Mutating a nanobody against an actinomycete BD-FAE-like protein

The target was a BD-FAE-like domain-containing protein from Actinomycetes, possibly a single domain of it.

Target sequence: MSASMSVVMPVTTIPYGADPAQVADLYLPERSDPAPLVLVLHGGGWRAEYDRSITAGFSGALAAAGYAVANVDFRRLGNGGGFPVTFMDTAIALDILPNLIESVAPGRIDRERCVYLGHSSGGQLALWAAMRDRAPLGFPWKTFTPPRIAGVVALAPVADLTAAYRAGGTVGELLGGGPTQVAPRYAAVDPFLLGGPGVRTIVVHGDRDDHVPIGSARDYCAKAGAELVELPGAGHFELTDPRSATWAVVLDAVRRCVS

Starting nanobody sequence: QVQLVESGGGLVQTGDSLRLSCAASGRTSGLVTMGWFRQAPGKERELVAAIHLMDSRTYYADFAKGRFTISRDNAKNMLYLRMSSLKPEDTAVYYCAASKQYILYLEAADVHYWGQGTQVTVSS

A model of the two together, with the target as the first chain:
Amino acid sequence: MSASMSVVMPVTTIPYGADPAQVADLYLPERSDPAPLVLVLHGGGWRAEYDRSITAGFSGALAAAGYAVANVDFRRLGNGGGFPVTFMDTAIALDILPNLIESVAPGRIDRERCVYLGHSSGGQLALWAAMRDRAPLGFPWKTFTPPRIAGVVALAPVADLTAAYRAGGTVGELLGGGPTQVAPRYAAVDPFLLGGPGVRTIVVHGDRDDHVPIGSARDYCAKAGAELVELPGAGHFELTDPRSATWAVVLDAVRRCVS
Amino acid sequence: QVQLVESGGGLVQTGDSLRLSCAASGRTSGLVTMGWFRQAPGKERELVAAIHLMDSRTYYADFAKGRFTISRDNAKNMLYLRMSSLKPEDTAVYYCAASKQYILYLEAADVHYWGQGTQVTVSS
Repeated sequence: MSASMSVVMPVTTIPYGADPAQVADLYLPERSDPAPLVLVLHGGGWRAEYDRSITAGFSGALAAAGYAVANVDFRRLGNGGGFPVTFMDTAIALDILPNLIESVAPGRIDRERCVYLGHSSGGQLALWAAMRDRAPLGFPWKTFTPPRIAGVVALAPVADLTAAYRAGGTVGELLGGGPTQVAPRYAAVDPFLLGGPGVRTIVVHGDRDDHVPIGSARDYCAKAGAELVELPGAGHFELTDPRSATWAVVLDAVRRCVS
Repeated sequence: QVQLVESGGGLVQTGDSLRLSCAASGRTSGLVTMGWFRQAPGKERELVAAIHLMDSRTYYADFAKGRFTISRDNAKNMLYLRMSSLKPEDTAVYYCAASKQYILYLEAADVHYWGQGTQVTVSS
């Protein structure tokens, strides 16, 4: 009766590069058939102070719900990240982790049902990653054949980098300047400028979010044709707490992406 | 690399008030949730109260609601628990806890750093 008695812990940590931050923790569900894979990109303003630990419990709860999970880390501001390194790490991780997982846990994932999921700054990464082949020439992650994915779930994403820069956050440090100083970088990574991913995309956002105002999610979803699920009374941080009232909505968004 | 040190425990009488303090030191910038747990003899640790450091939202166990207040002094890196209307059943070792996870409704498994504990004894 109590699901809290069965906390799912990571099976292993998988490196995808040489840096200590180039890792993901693998969580596997208790099921015998191949599971959909959720690749989780944590928030924390692209800063080194906040690593994949902030989504460890969230990842375990997704695994308890029947999903395989890669809780992904990457270099950030303060540990060698920033443009372009943060984006390169994310792209590499999302491209190779499904195959690395198959290697360490054969038959456990359904690579035809991969979902990118991100919270806050990680939501920006999830949306961007699904659209990264639209970057102008000269960016190192531009590819002709990005992996196919089943969908994107963005939890309170930083979906408009010009707006976030004007609000005084970390975007200027991340990209090395404002929208006029480094305009090609914004064009390459700003979900607002890139548009809609072309796959099922669900944005979940609380209307009491005082860190990323819901207005940016409304503007992005209207422009991109993405679904917006507004959560009355919810703030920014509940969305990754599986014991909060928001959990059922988050879990439903993931289910709809893999259905 | 985070150390939590509790103080303020002691022996008090039923109905008294007591304030527990927790000094956090080390690399505290990545912490996102802090809280107080308690453990009575022969029982498991149970959450008393938690506070989310970025938005100051709080959670209280049912036995603590209306009697206990969790708060934080950001400038001093201090966490507090003010306990009022104390009862003999509040007798326990009280632990400061900190987590890097965005979870307000903490369980012991979510905790990354524990204090050593401070004894609170409430006499009849």

The site on the target combined helical residues, including Ile54, Gly57, Phe237 and Glu238, with loops carrying Tyr50 and Asp241 to Arg243. Numbering runs sequentially along each chain, without an antibody scheme. All structures and binding outcomes here were computed, not measured. Each design was made from, and compared with, the best so far, called the incumbent.

1. M54L+Y105R was predicted to help binding. In the binder's CDR2, Leu54 lay against target Tyr50 and Phe237, as methionine had. In CDR3, Arg105 kept the backbone hydrogen bond to target Arg243 but lost the tyrosine's packing against Arg243 and Ser244. Binder Ile103 gained contact with Arg243, while binder Tyr102 left target His119. These shifts did not reveal which mutation helped. Both were carried forward.

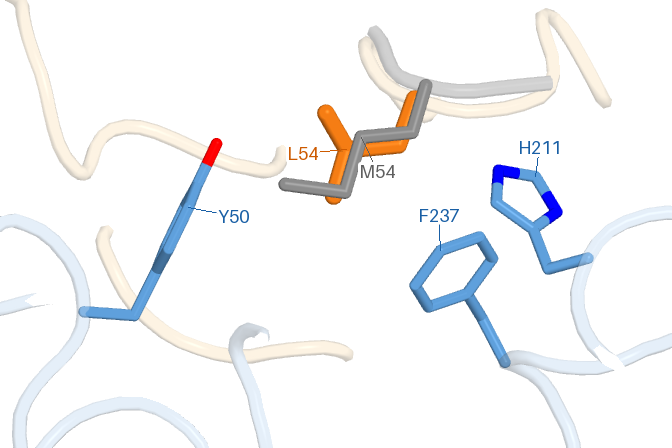
M54L, with the old side chain in gray, the new in orange, and target Tyr50, His211 and Phe237 in blue. Dashes in these pictures mark polar contacts in a single prediction; a bond that most other predictions lack is treated as absent in the text.

2. V32M+R105I pushed predicted binding sharply downward. The binder's Val32, in CDR1, had rested against target Tyr50, and its Arg105 had bonded to target Arg243 through the backbone. The design could not be placed reliably on the target, so there were no new contacts to explain the loss.

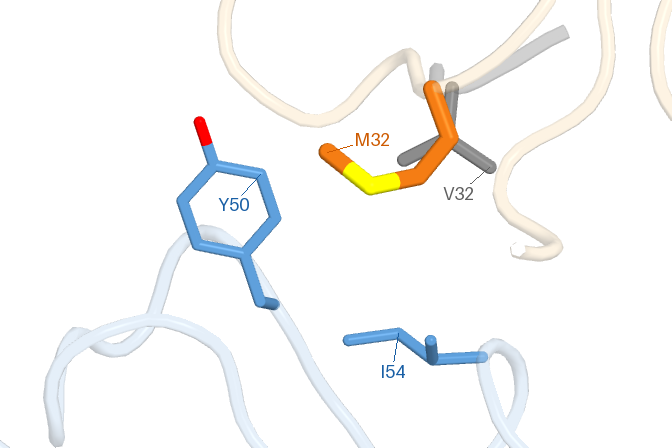
V32M beside target Tyr50 and Ile54.

3. Relative to the incumbent, L54E+Y102K seemed in the model to strongly disfavor complex formation. Binder Leu54 and Tyr102 had covered a largely nonpolar patch formed by target Tyr50, Ile54 and Phe237. No dependable pose emerged. Burying charges there would plausibly be costly, although neither mutation could be blamed alone.

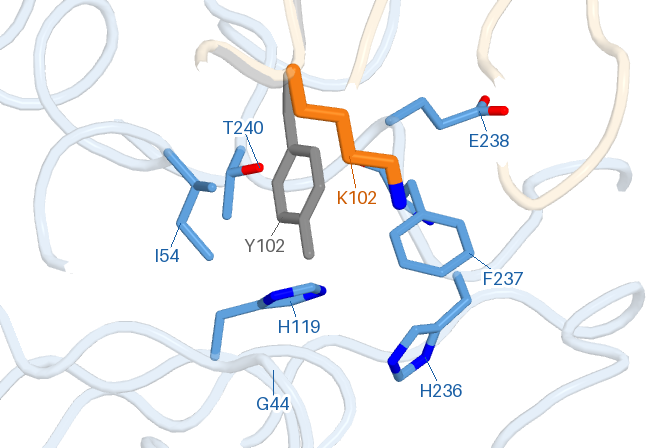
Y102K overlaid on the incumbent's pose, near target Ile54, His119, Phe237 and Glu238.

4. With Q101H+I103G in the binder, predicted affinity fell steeply. In CDR3, Gln101 had touched target Ala56 and hydrogen-bonded to the Gly57 backbone, while Ile103 had lain along target Asp241, Pro242 and Arg243. The new complex was too uncertain to read. Histidine may have missed the hydrogen bond, and glycine would remove side-chain packing and loosen the loop.

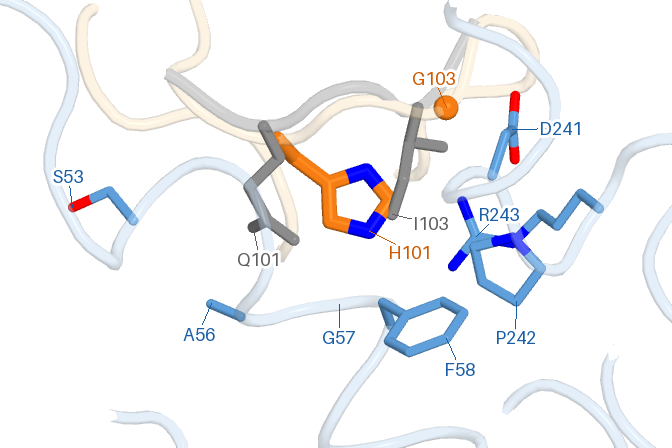
Q101H+I103G overlaid on the incumbent's pose, near target Ala56, Gly57 and Asp241 to Arg243.

5. On this prediction, V32M alone made binding weaker. Binder Met32 kept the valine's contact with target Tyr50 and also reached Ile54 and Phe237. Touching more of the target did not pay, perhaps because the long, flexible side chain crowded the patch or was costly to hold still.

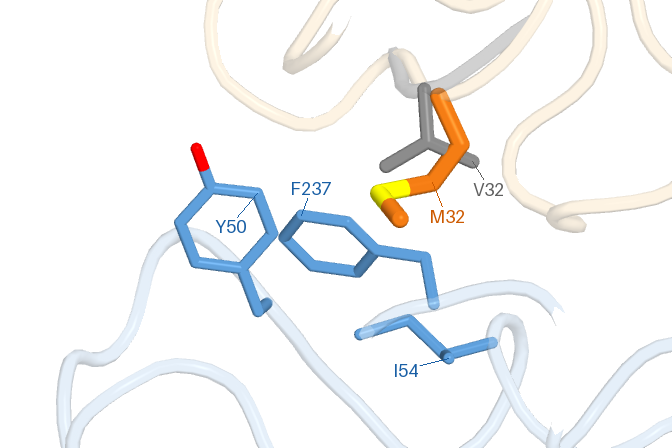
V32M among target Tyr50, Ile54 and Phe237.

6. L54M hurt predicted binding. Both binder side chains met target Tyr50 and Phe237, so the contacts did not explain the difference. Branched, less flexible leucine may have fitted these rings more snugly. This single reversal suggested that leucine had contributed to the gain in design 1.

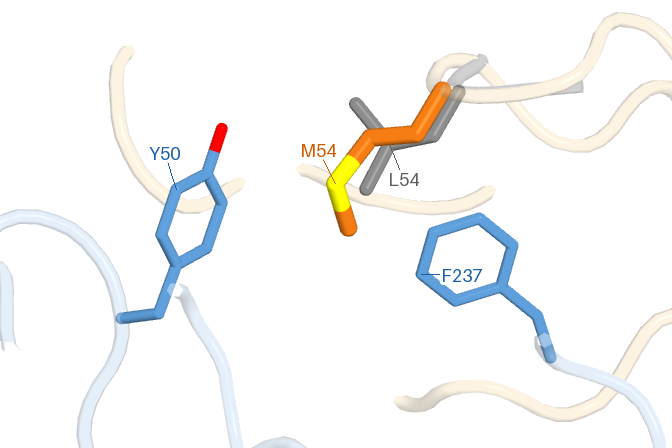
L54M beside target Tyr50 and Phe237.

7. L54A+D110Y drove modelled binding far down, leaving no trustworthy pose. Alanine offered much less surface to target Tyr50 and Phe237 than binder Leu54 had. Tyrosine lacked the charge with which Asp110, in the binder's CDR3, had formed a salt bridge to target Arg243. Either loss could have mattered.

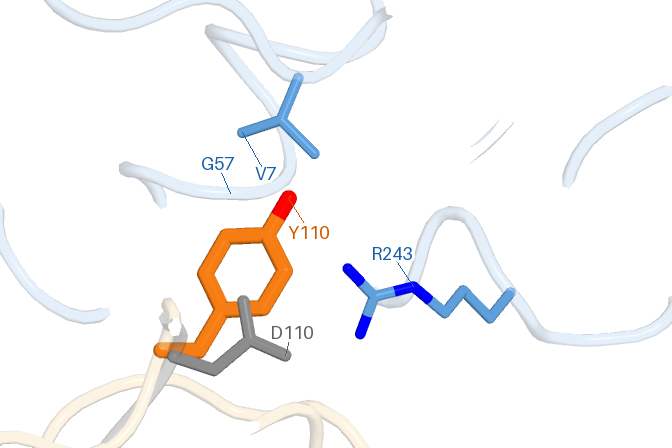
D110Y overlaid on the incumbent's pose, with target Val7, Gly57 and Arg243.

8. S29E+G30Y was predicted to disfavor complex formation. Both CDR1 positions had only grazed the target around Glu49 and Tyr50. Binder Glu29 remained marginal, Tyr30 settled against target Glu49, and binder Tyr102 added contacts with target His119 and Thr240. Placing an acid near Glu49, or losing glycine's backbone freedom, may have outweighed the extra packing.

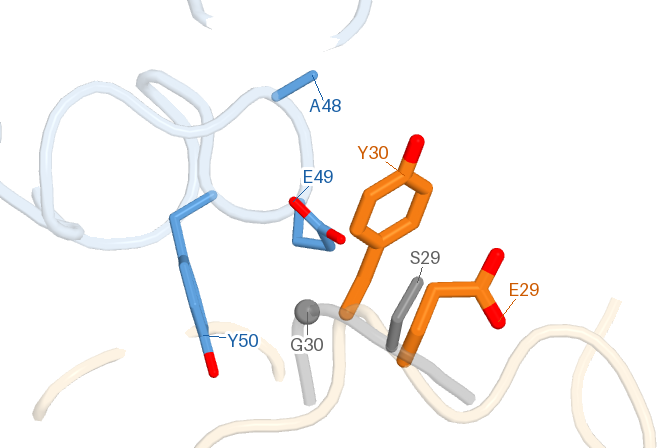
S29E+G30Y beside target Ala48, Glu49 and Tyr50.

9. When Y102S+R105I went into the binder, predicted affinity rose. Ser102 gave up the tyrosine's packing against target Ile54 and Phe237 but formed a backbone-to-backbone hydrogen bond with Ile54, perhaps because a smaller residue let CDR3 sit closer. Ile105 kept the backbone bond to target Arg243 while removing a positive charge near it. Binder Arg57 also gained packing against target Glu238. The credit could not be divided, and both mutations joined the incumbent.

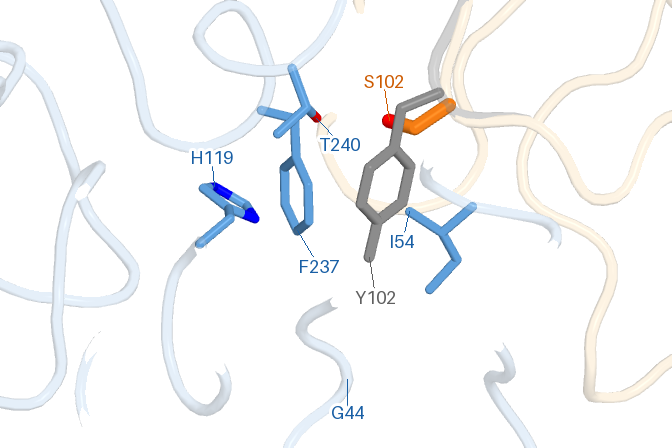
Y102S among target Ile54, His119, Phe237 and Thr240.

10. On this prediction, Q101H+S102Y made binding much weaker. Binder Gln101 and Ser102 had hydrogen-bonded to the target backbone at Gly57 and Ile54, and two rings may have disturbed that close fit. No credible pose was obtained. This echoed design 4, which also carried Q101H, though again alongside another mutation.

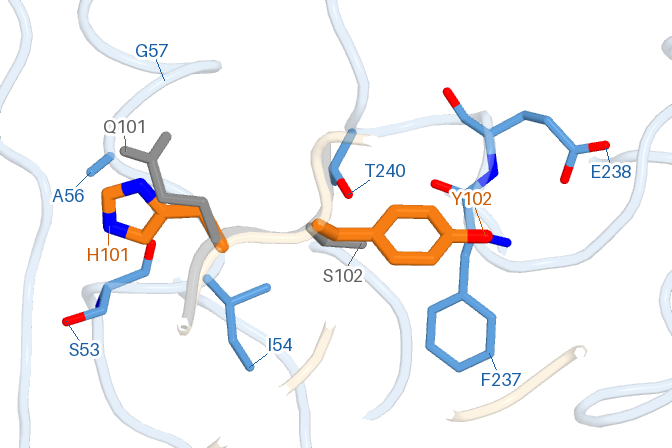
Q101H+S102Y overlaid on the incumbent's pose, near target Ile54, Ala56, Gly57 and Phe237.

11. G30Q+L54F badly hurt predicted binding. Binder Gly30 had just brushed target Glu49 and Tyr50, while Leu54 had nestled against target Tyr50 and Phe237. Both replacements were bulkier, so crowding was possible, but the model gave no reliable arrangement in which to check.

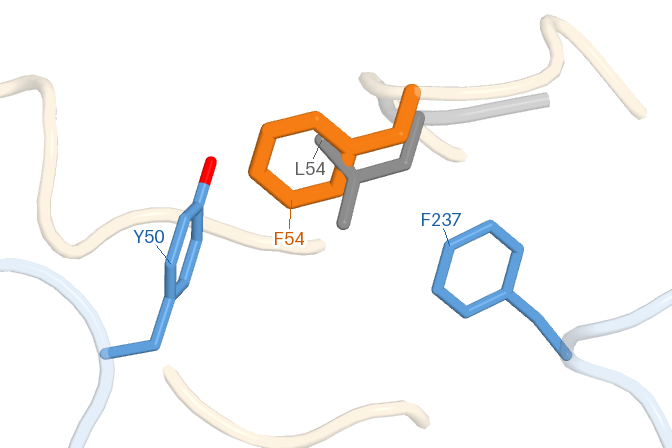
L54F overlaid on the incumbent's pose, beside target Tyr50 and Phe237.

12. I105E pushed predicted binding upward. Binder Glu105 made the same backbone hydrogen bond to target Arg243 as tyrosine, arginine and isoleucine had, while binder Gln101 lost its contact with target Ala56. The contacts therefore did not explain the gain. A negative charge near Arg243 may have helped at longer range, though Glu105 formed no salt bridge. This design became the incumbent.

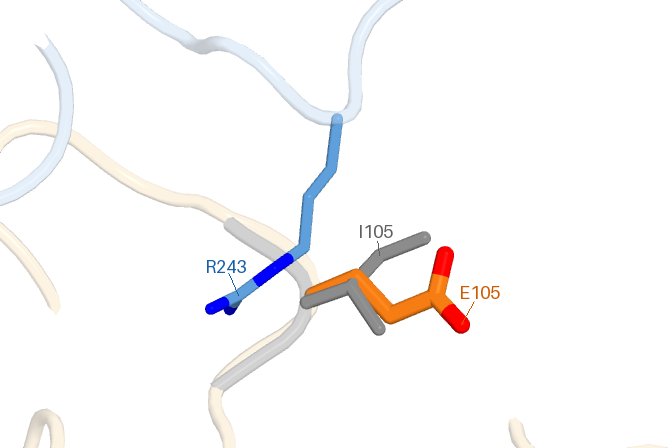
I105E beside target Arg243.

13. In the model, S29F+Q101S strongly disfavored complex formation. Binder Phe29 leaned on target Glu49, which serine had only skimmed. Binder Ser101 lost the glutamine's hydrogen bond to target Gly57 and made only glancing contacts. New hydrogen bonds from binder Ser102 to target Ile54 and Thr240 did not compensate. Serine was probably too short for position 101, although S29F may have shared the blame.

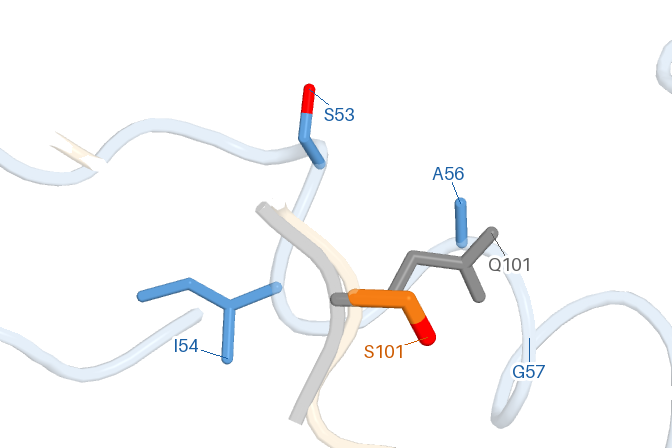
Q101S near target Ser53, Ile54, Ala56 and Gly57.

14. With L54M+D110Q, predicted affinity dropped sharply, and the pose became unreliable. In the incumbent, binder Leu54 met target Tyr50 and Phe237 and made a backbone hydrogen bond to His211, while binder Asp110 paired with target Arg243. Methionine had already cost something in design 6, and neutral glutamine presumably added to that by forfeiting the salt bridge.

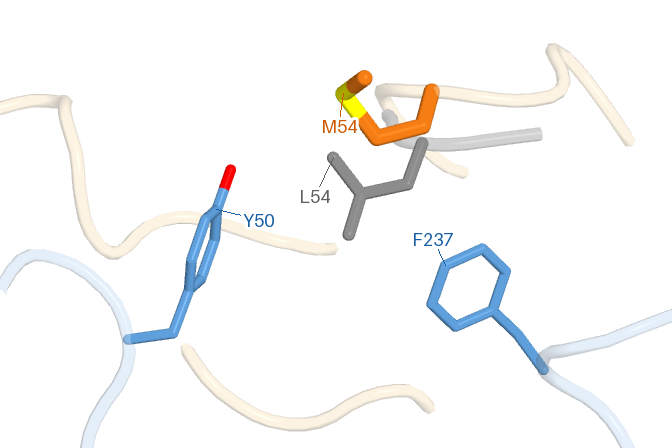
L54M overlaid on the incumbent's pose, beside target Tyr50 and Phe237.

The overall best was design 12, which differed from the start by M54L+Y102S+Y105E. Its predicted binding was far better than the starting nanobody's, and its interface was modelled with confidence.

Final sequence: QVQLVESGGGLVQTGDSLRLSCAASGRTSGLVTMGWFRQAPGKERELVAAIHLLDSRTYYADFAKGRFTISRDNAKNMLYLRMSSLKPEDTAVYYCAASKQSILELEAADVHYWGQGTQVTVSS

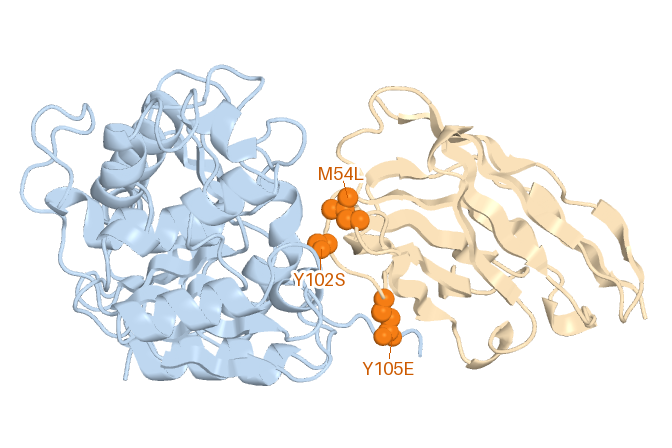
The final complex, with the target in pale blue, the binder in pale orange and the changed side chains as orange spheres.

The predictions favored medium-sized, branched nonpolar residues against target Tyr50 and Phe237: binder Val32 and Leu54, each of which beat methionine in a single swap. Beside them, binder His52 met Phe237, and Arg57 formed a salt bridge with target Glu238. In CDR3, Lys100 paired with target Asp51, Gln101 reached the Gly57 backbone, a small Ser102 bonded to Ile54, Ile103 covered Asp241 to Arg243, and the Leu104 backbone bonded to Asp241. Around target Arg243 the predictions favored acids, with binder Glu107 and Asp110 forming salt bridges and Glu105 nearby.

They disfavored enlarging binder positions 29 and 30, putting charges on the nonpolar patch, shrinking Ile103, shrinking or enlarging Leu54, and replacing Gln101 or Asp110. These warnings came from paired mutations, so they were less certain than the single swaps. Extra contacts alone did not ensure better predicted binding.